Biochemist: The target is a PB1 domain-containing protein from Heteroscleromorpha.

Target sequence: MSLIVKASLYGNWGRPEPLETRRFSIDQEVATSFTYLTQKLAQVFSNLEADKIIVTYADADGDKVTISTDDELTEALSQFDGTIFRIAIKSKLIANYYA

Starting nanobody, numbered sequentially like the target: QVQLQESGGGLVQAGGSLRLSCAASGTTDRIIRMGWYRQAPGKEREFVATILFVGVARYADSVKGRFTISRDNAKNTVYLQMNSLKPEDTAVYYCAVKVRDPGNDDLASTYWGQGTQVTVSS

Backbone model:
């Protein structure tokens, strides 16, 4: 059995629409590992580095809550009531640009 | 299709303990969470505890610290260990299982047990 995740990548410029949304699964043995989650995100999304990914979810009040540790991931999963675990991600990388 | 078999209810004095069990059978490979709800006479059904297939549990505030939910994934069985029972815990307890729909991971159906009576006497 696996946790199904949809991750939506947002730009650093405050636009409301995601740049990209990806679906993947995480095995139960590693579903509460934040390191595994960020490594998986870096594999799924091109040009992301695992240690530069900011992860948030929407709690029951609609607030964006950061996940940065195993305990915070476990808390997010404890509130999860749907069929697909939905997270928002951003890159910490400076908006360096080809101009 | 999922069928549920509940057991473990009964009569107990305040301060006592009971353990509820709910075994799921049928098409169980798409179960995403299992849980317990309860309904006292004249009241609406209320949440008690739920456990995600990855083992992450959540509890109603009224039972936190007294009740423990656990599951055996190999048996597709969820348990509710109820300690320090109070007369206010008297209710019919229902097992609930959320199962991802065939062919559509965005949708799920909830299956309910028949319920088991728990009565806590003062």

Structural biologist: All structures here, and all verdicts on whether a change helps, harms or preserves binding, are computed rather than measured.

Biochemist: What does p.Asp105Pro do in the nanobody's CDR3?

Structural biologist: It is computed to be neutral, so the starting design remains the running best. Like aspartate, proline lies against target Ile4 and hydrogen-bonds through its backbone to target Thr83. Binder Arg100 shifts its hydrogen bond from the backbone of target Thr83 to that of Ser2, and binder Asp106 loses its salt bridge to target Lys6. The acid at 105 seems dispensable here.

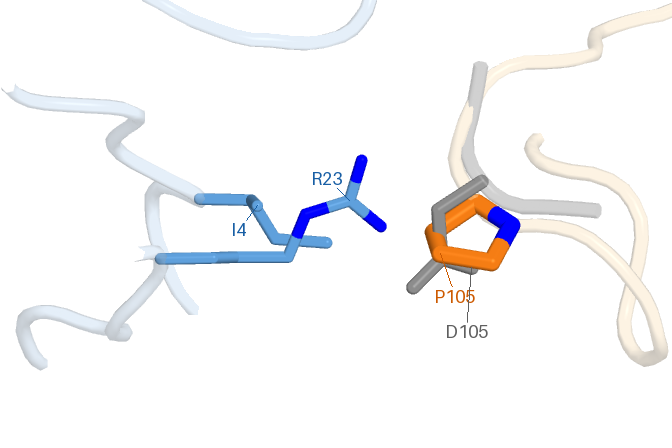
The p.Asp105Pro substitution near target Ile4 and Arg23, with the old side chain gray, the new one orange and target residues blue. Each close-up shows one of several predicted models, with close polar atoms joined by dashes; the description keeps to bonds found in a majority of the models.

Biochemist: How about p.Arg33Gly/p.Val54Ile/p.Asp105Asn, one in each CDR?

Structural biologist: The combination is computed to be unfavorable. In the running best, binder Arg33 rests on target Asp81 and hydrogen-bonds to the Phe80 backbone, while binder Val54 meets target Gln28 and Ala31. Glycine cannot supply arginine's side-chain contacts, but the variant has no reliable pose, and no single substitution can be blamed.

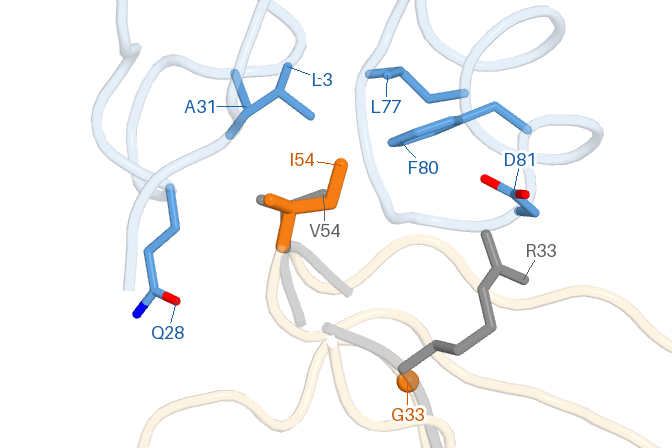
The p.Val54Ile and p.Arg33Gly substitutions, with target Leu3, Gln28, Ala31, Leu77, Phe80 and Asp81.

Biochemist: And p.Asp29Glu, a longer acid in CDR1?

Structural biologist: The computed effect is neutral, and it is not kept. Binder Asp29 only grazes target Met1, so there may be little to lose, although the glutamate variant's placement is uncertain.

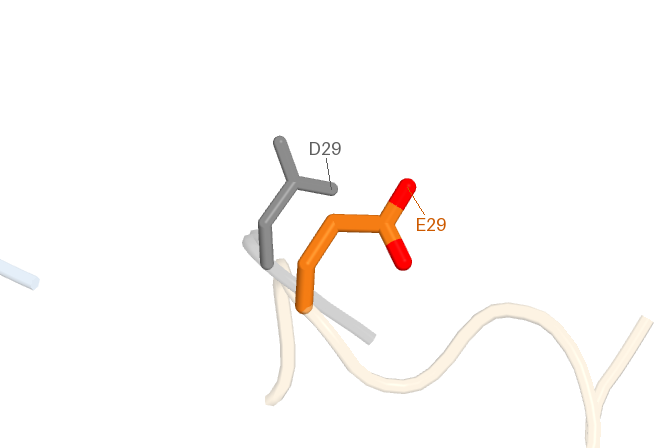
The p.Asp29Glu substitution, with no target residue near enough to draw.

Biochemist: What comes of p.Ile31Pro/p.Asp105Pro/p.Leu107Ser?

Structural biologist: Together they are computed to make no real difference, and the running best stands. Binder positions 31 and 107 stay peripheral, while Pro105 only brushes target Ile4 and Thr83. Binder Arg30 gains a hydrogen bond to target Gln28, and binder Lys98 a salt bridge to target Asp81. However, binder Arg33 stops packing against target Asp81, and binder Arg100 lets go of target Ile4 and Thr83. Gains and losses may cancel.

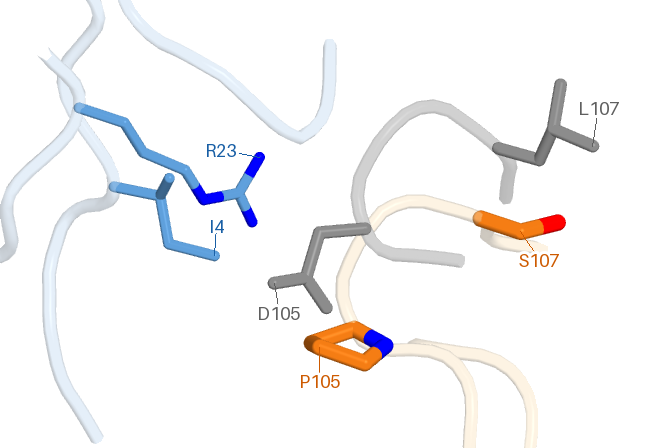
The p.Asp105Pro and p.Leu107Ser substitutions, with target Ile4 and Arg23.

Biochemist: What if p.Asp105Gly removes that side chain?

Structural biologist: That is computed to be unfavorable, with no dependable pose. Since proline is tolerated, lost charge alone is an unlikely explanation. Glycine may loosen the loop and give up the packing against target Ile4.

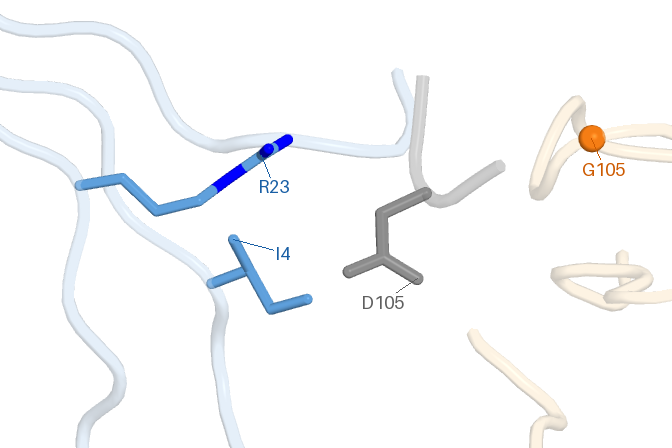
The p.Asp105Gly variant laid onto the earlier design's pose, with target Ile4 and Arg23.

Biochemist: Over in CDR2, what about p.Arg58Tyr?

Structural biologist: Tyrosine is computed to be unfavorable. Binder Arg58 lies against target Ser78 and hydrogen-bonds to its backbone. A rigid ring may be unable to reproduce that reach, though the variant's contacts are unresolved.

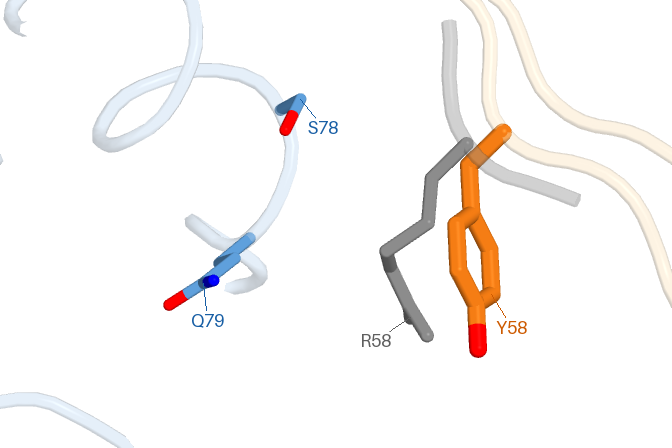
The p.Arg58Tyr substitution beside target Ser78 and Gln79.

Biochemist: How does p.Asp29Phe fare?

Structural biologist: It comes out as unfavorable in the computation. Glutamate is tolerated here, so this edge position may prefer an acid to an exposed aromatic ring. With only a glancing contact to target Met1 before and no trustworthy pose after, the contacts cannot explain it.

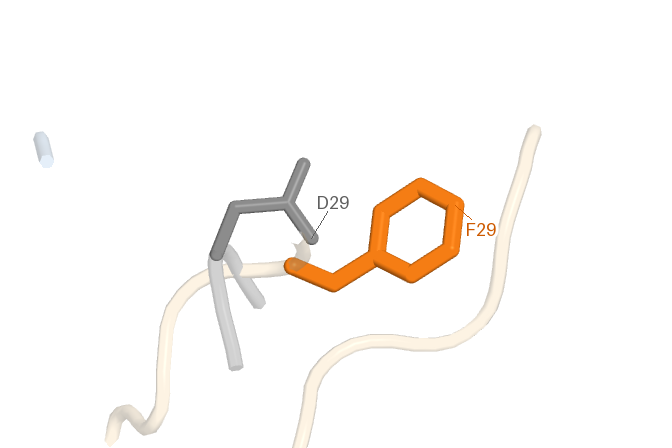
The p.Asp29Phe variant laid onto the earlier design's pose, with no target residue near enough to draw.

Biochemist: What does this round's p.Leu107Arg do in CDR3?

Structural biologist: It is computed to be strongly favorable and becomes the running best. The contacts don't show why: arginine, like leucine, merely skims target Thr83, and binder Asp106 loses its salt bridge to target Lys6. Perhaps a charged side chain suits this fringe position better than a hydrophobic one, or steadies the acidic loop.

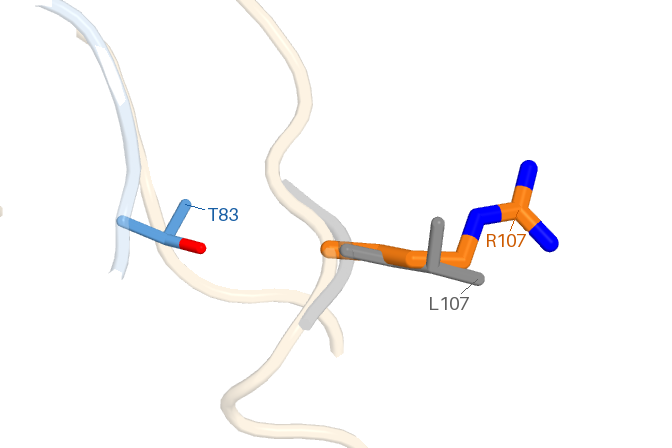
The p.Leu107Arg substitution near target Thr83.

Biochemist: With Arg107 in place, what about p.Asp105Leu?

Structural biologist: The computed result is strongly unfavorable. Binder Asp105 sits against target Ile4, which might seem to invite leucine, but the variant cannot be placed with confidence. Target Arg23 is also close, so a bulky hydrophobic group may suit this partly charged patch poorly.

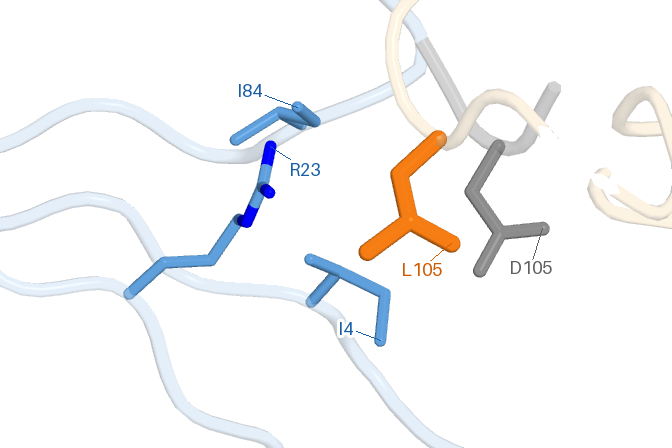
The p.Asp105Leu substitution among target Ile4, Arg23 and Ile84.

Biochemist: And p.Arg58Leu?

Structural biologist: Leucine there is computed to be highly unfavorable, and no convincing pose emerges. Its side chain cannot make arginine's hydrogen bond to the backbone of target Ser78. Taken with tyrosine, this suggests that the site needs a long, flexible donor.

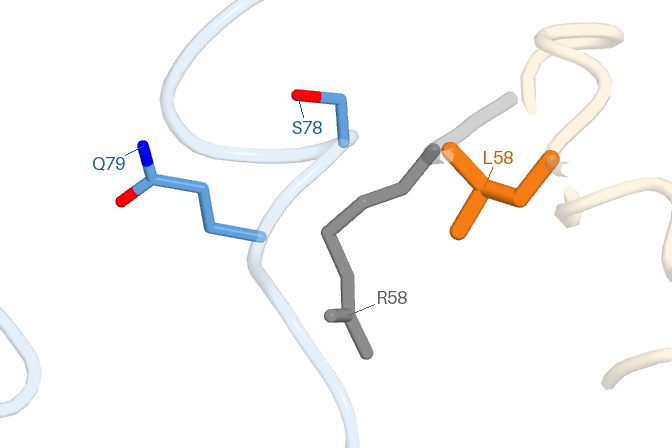
The p.Arg58Leu substitution beside target Ser78 and Gln79.

Biochemist: What happens with p.Arg30Gln in CDR1?

Structural biologist: It is computed to be neutral and is not carried forward. Either residue makes only slight contact with target Met1, so this charge appears to matter little. Binder Ile32 picks up packing on target Met1, and binder Lys98 a salt bridge to target Asp81, without a net predicted benefit.

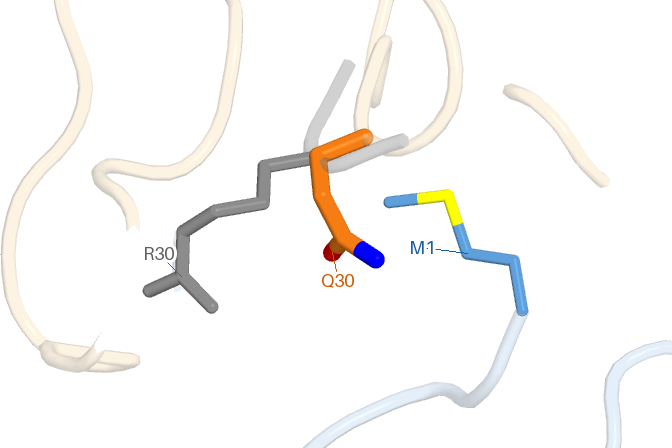
The p.Arg30Gln substitution near target Met1.

Biochemist: How does CDR2 respond to p.Phe53Leu?

Structural biologist: That swap is computed to be very unfavorable. Binder Phe53 spreads across target Met1, Ser2 and Leu3, on the first strand, and reaches Gln28 in a loop. Leucine retains only Met1. Hydrophobicity alone seems insufficient, and the broad, flat ring is probably what covers this surface.

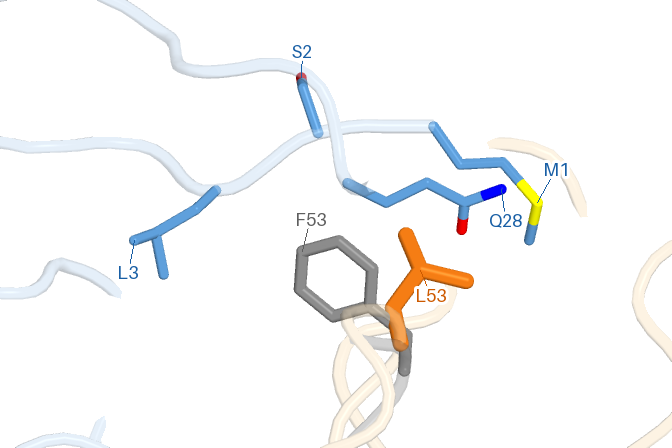
The p.Phe53Leu substitution, with target Met1, Ser2, Leu3 and Gln28.

Biochemist: What about the isomer swap p.Ile32Leu in CDR1?

Structural biologist: Computed to be favorable, it joins Arg107 in the running best. Leucine keeps isoleucine's packing against target Thr83 and also reaches Met1, which binder Arg100 now contacts too. Moving the branch farther from the backbone may give a better fit between those target residues.

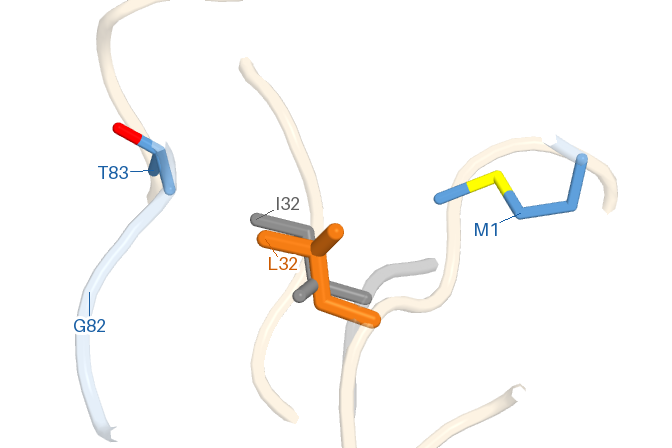
The p.Ile32Leu substitution among target Met1, Gly82 and Thr83.

Biochemist: What does p.Arg58Gly do on that background?

Structural biologist: It is computed to be unfavorable. The hydrogen bond and packing with target Ser78 dwindle to a faint touch. Glycine has no bulk to clash, so the cost probably reflects the loss of arginine's own contacts.

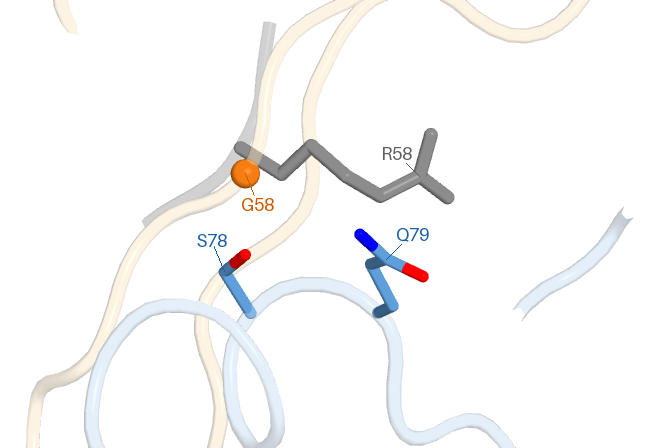
The p.Arg58Gly substitution beside target Ser78 and Gln79.

Biochemist: And p.Asp106Glu in CDR3?

Structural biologist: The computed outcome is unfavorable. In the running best, binder Asp106 forms a salt bridge with target Arg23, packs against Ile84 and hydrogen-bonds through its backbone to Thr83. Glutamate keeps all this and adds a bridge to target Lys6, while binder Asp105 gains one to target Arg23. The contacts thus don't explain the decline, and extra salt bridges need not improve a design.

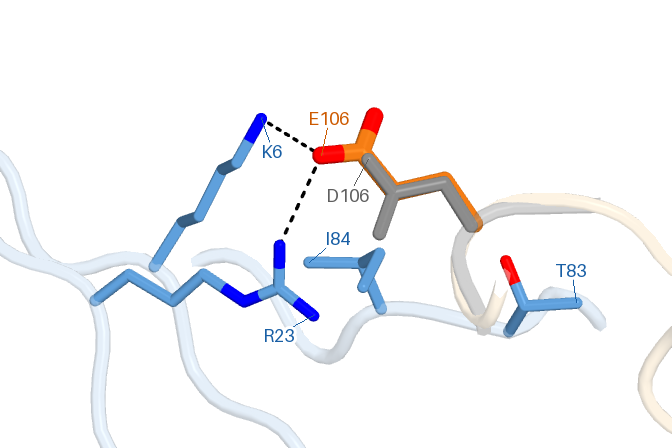
The p.Asp106Glu substitution, with target Lys6, Arg23, Thr83 and Ile84.

Biochemist: Does trimming CDR1 with p.Ile31Val matter?

Structural biologist: It is computed to be neutral, leaving the running best unchanged. Both side chains hardly reach target Met1, so the missing carbon probably has little role at the interface.

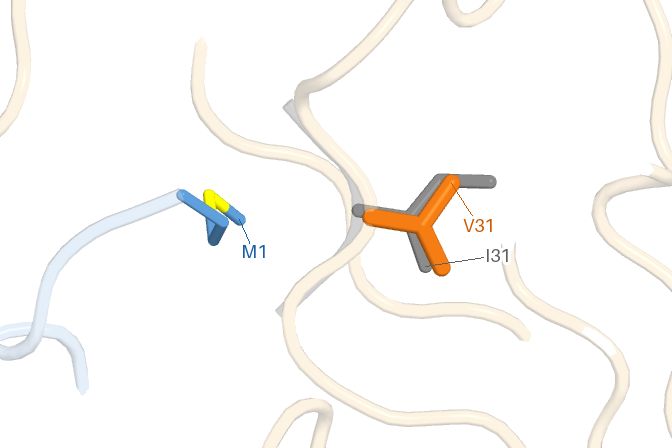
The p.Ile31Val substitution near target Met1.

Biochemist: What about reversing a charge with p.Asp105Lys?

Structural biologist: Lysine is computed to be strongly unfavorable. It still lies against target Ile4 and even adds a backbone hydrogen bond to target Thr83, while binder Arg100 also bonds to that residue's backbone. Those contacts don't account for the result, but repulsion from nearby target Arg23 could.

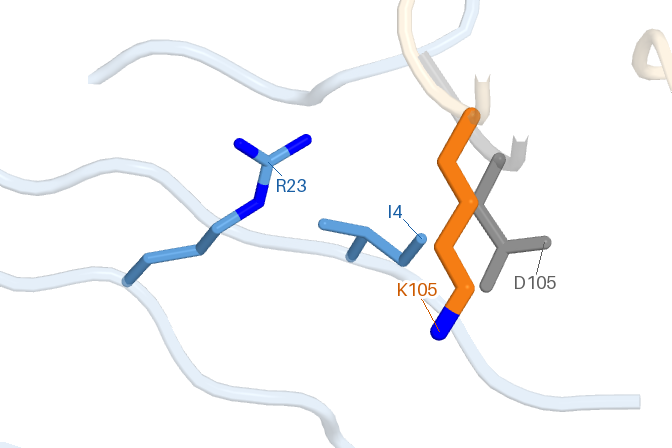
The p.Asp105Lys substitution near target Ile4 and Arg23.

Biochemist: How does the round with p.Ile31Val/p.Val54Thr/p.Asp105Glu turn out?

Structural biologist: The trio is computed to be favorable and enters the running best. Binder Glu105 keeps the packing on target Ile4 and forms a salt bridge to Arg23. Binder Thr54 holds target Gln28 but gives up Ala31, and binder Val31 stays marginal. Binder Arg33 trades its salt bridge to target Asp81 for a hydrogen bond to the Leu77 backbone, and binder Arg100 leaves target Met1. Val31 alone is neutral, which points toward the other two substitutions, but neither is isolated.

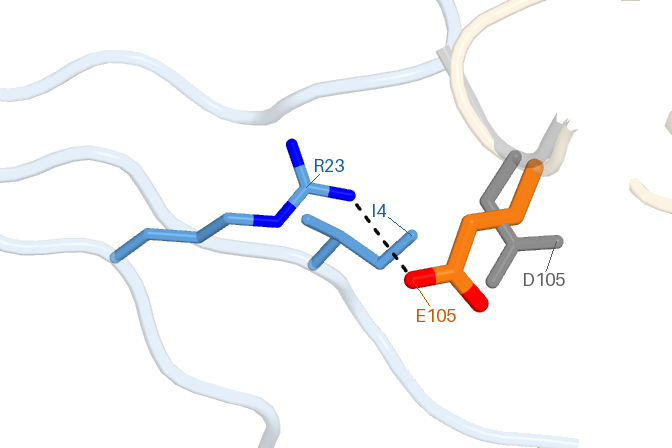
The p.Asp105Glu substitution near target Ile4 and Arg23.

Biochemist: And p.Arg58Gly in this new setting?

Structural biologist: Again it is computed to be unfavorable. Glycine keeps no lasting contact with the target, and binder Arg33 loses its hydrogen bond to the backbone of target Leu77. Binder Thr54 gains packing on target Ala31, apparently too little to replace arginine's hold on target Ser78.

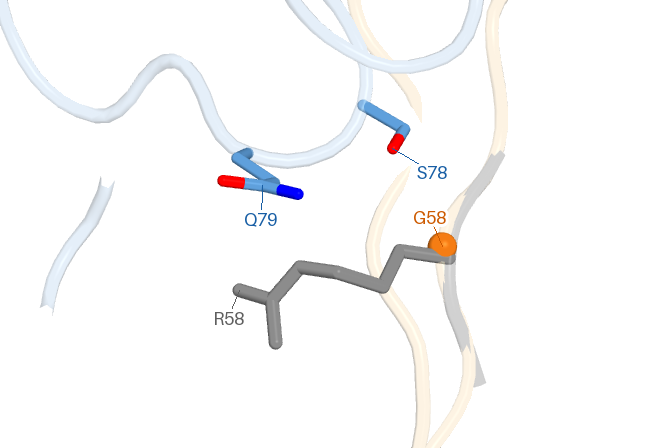
The p.Arg58Gly substitution, with target Ser78 and Gln79.

Biochemist: Which design is best overall?

Structural biologist: The one carrying p.Ile31Val/p.Ile32Leu/p.Val54Thr/p.Asp105Glu/p.Leu107Arg. It is computed to be much more favorable than the start, and its interface is predicted with confidence.

Final sequence: QVQLQESGGGLVQAGGSLRLSCAASGTTDRVLRMGWYRQAPGKEREFVATILFTGVARYADSVKGRFTISRDNAKNTVYLQMNSLKPEDTAVYYCAVKVRDPGNEDRASTYWGQGTQVTVSS

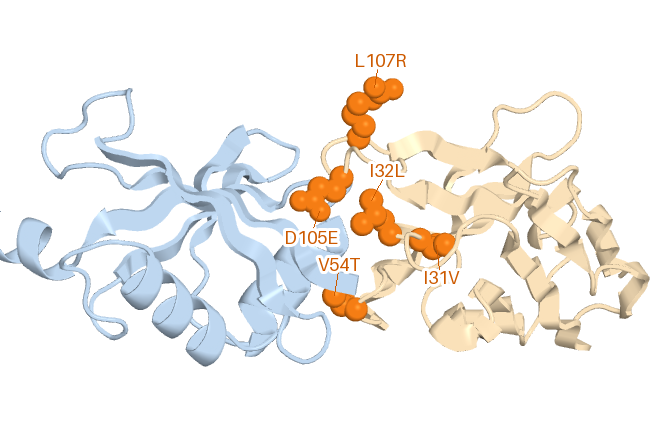
The whole final complex, with the target pale blue, the binder pale orange and side chains that differ from the start as orange spheres.

Biochemist: So what does this target want from a binder?

Structural biologist: In CDR2, the predictions favor an aromatic ring at 53, covering the target's first strand and Gln28, and arginine at 58, bonding to the backbone of target Ser78. Binder Leu52 and Val56, never varied, provide hydrophobic packing around target Leu77, and binder Thr54 meets target Gln28.

In CDR1, they favor leucine at 32 against target Thr83. Long, basic side chains supply hydrogen bonds to the target's backbone: binder Arg33 to Leu77 and Phe80, binder Arg100 to Ser2, and binder Lys98 to Asp81, with a salt bridge as well. None of these three is tested alone.

In CDR3, the best predicted design presents acids to target Arg23, with glutamate at 105, as part of a combination, and the shorter aspartate at 106. Arginine is strongly favored over leucine at 107, despite scant contact. Binder positions 30 and 31 tolerate the changes tried.

The predictions argue against leucine at 53, tyrosine, leucine or glycine at 58, glycine, leucine or lysine at 105, glutamate at 106 and phenylalanine at 29.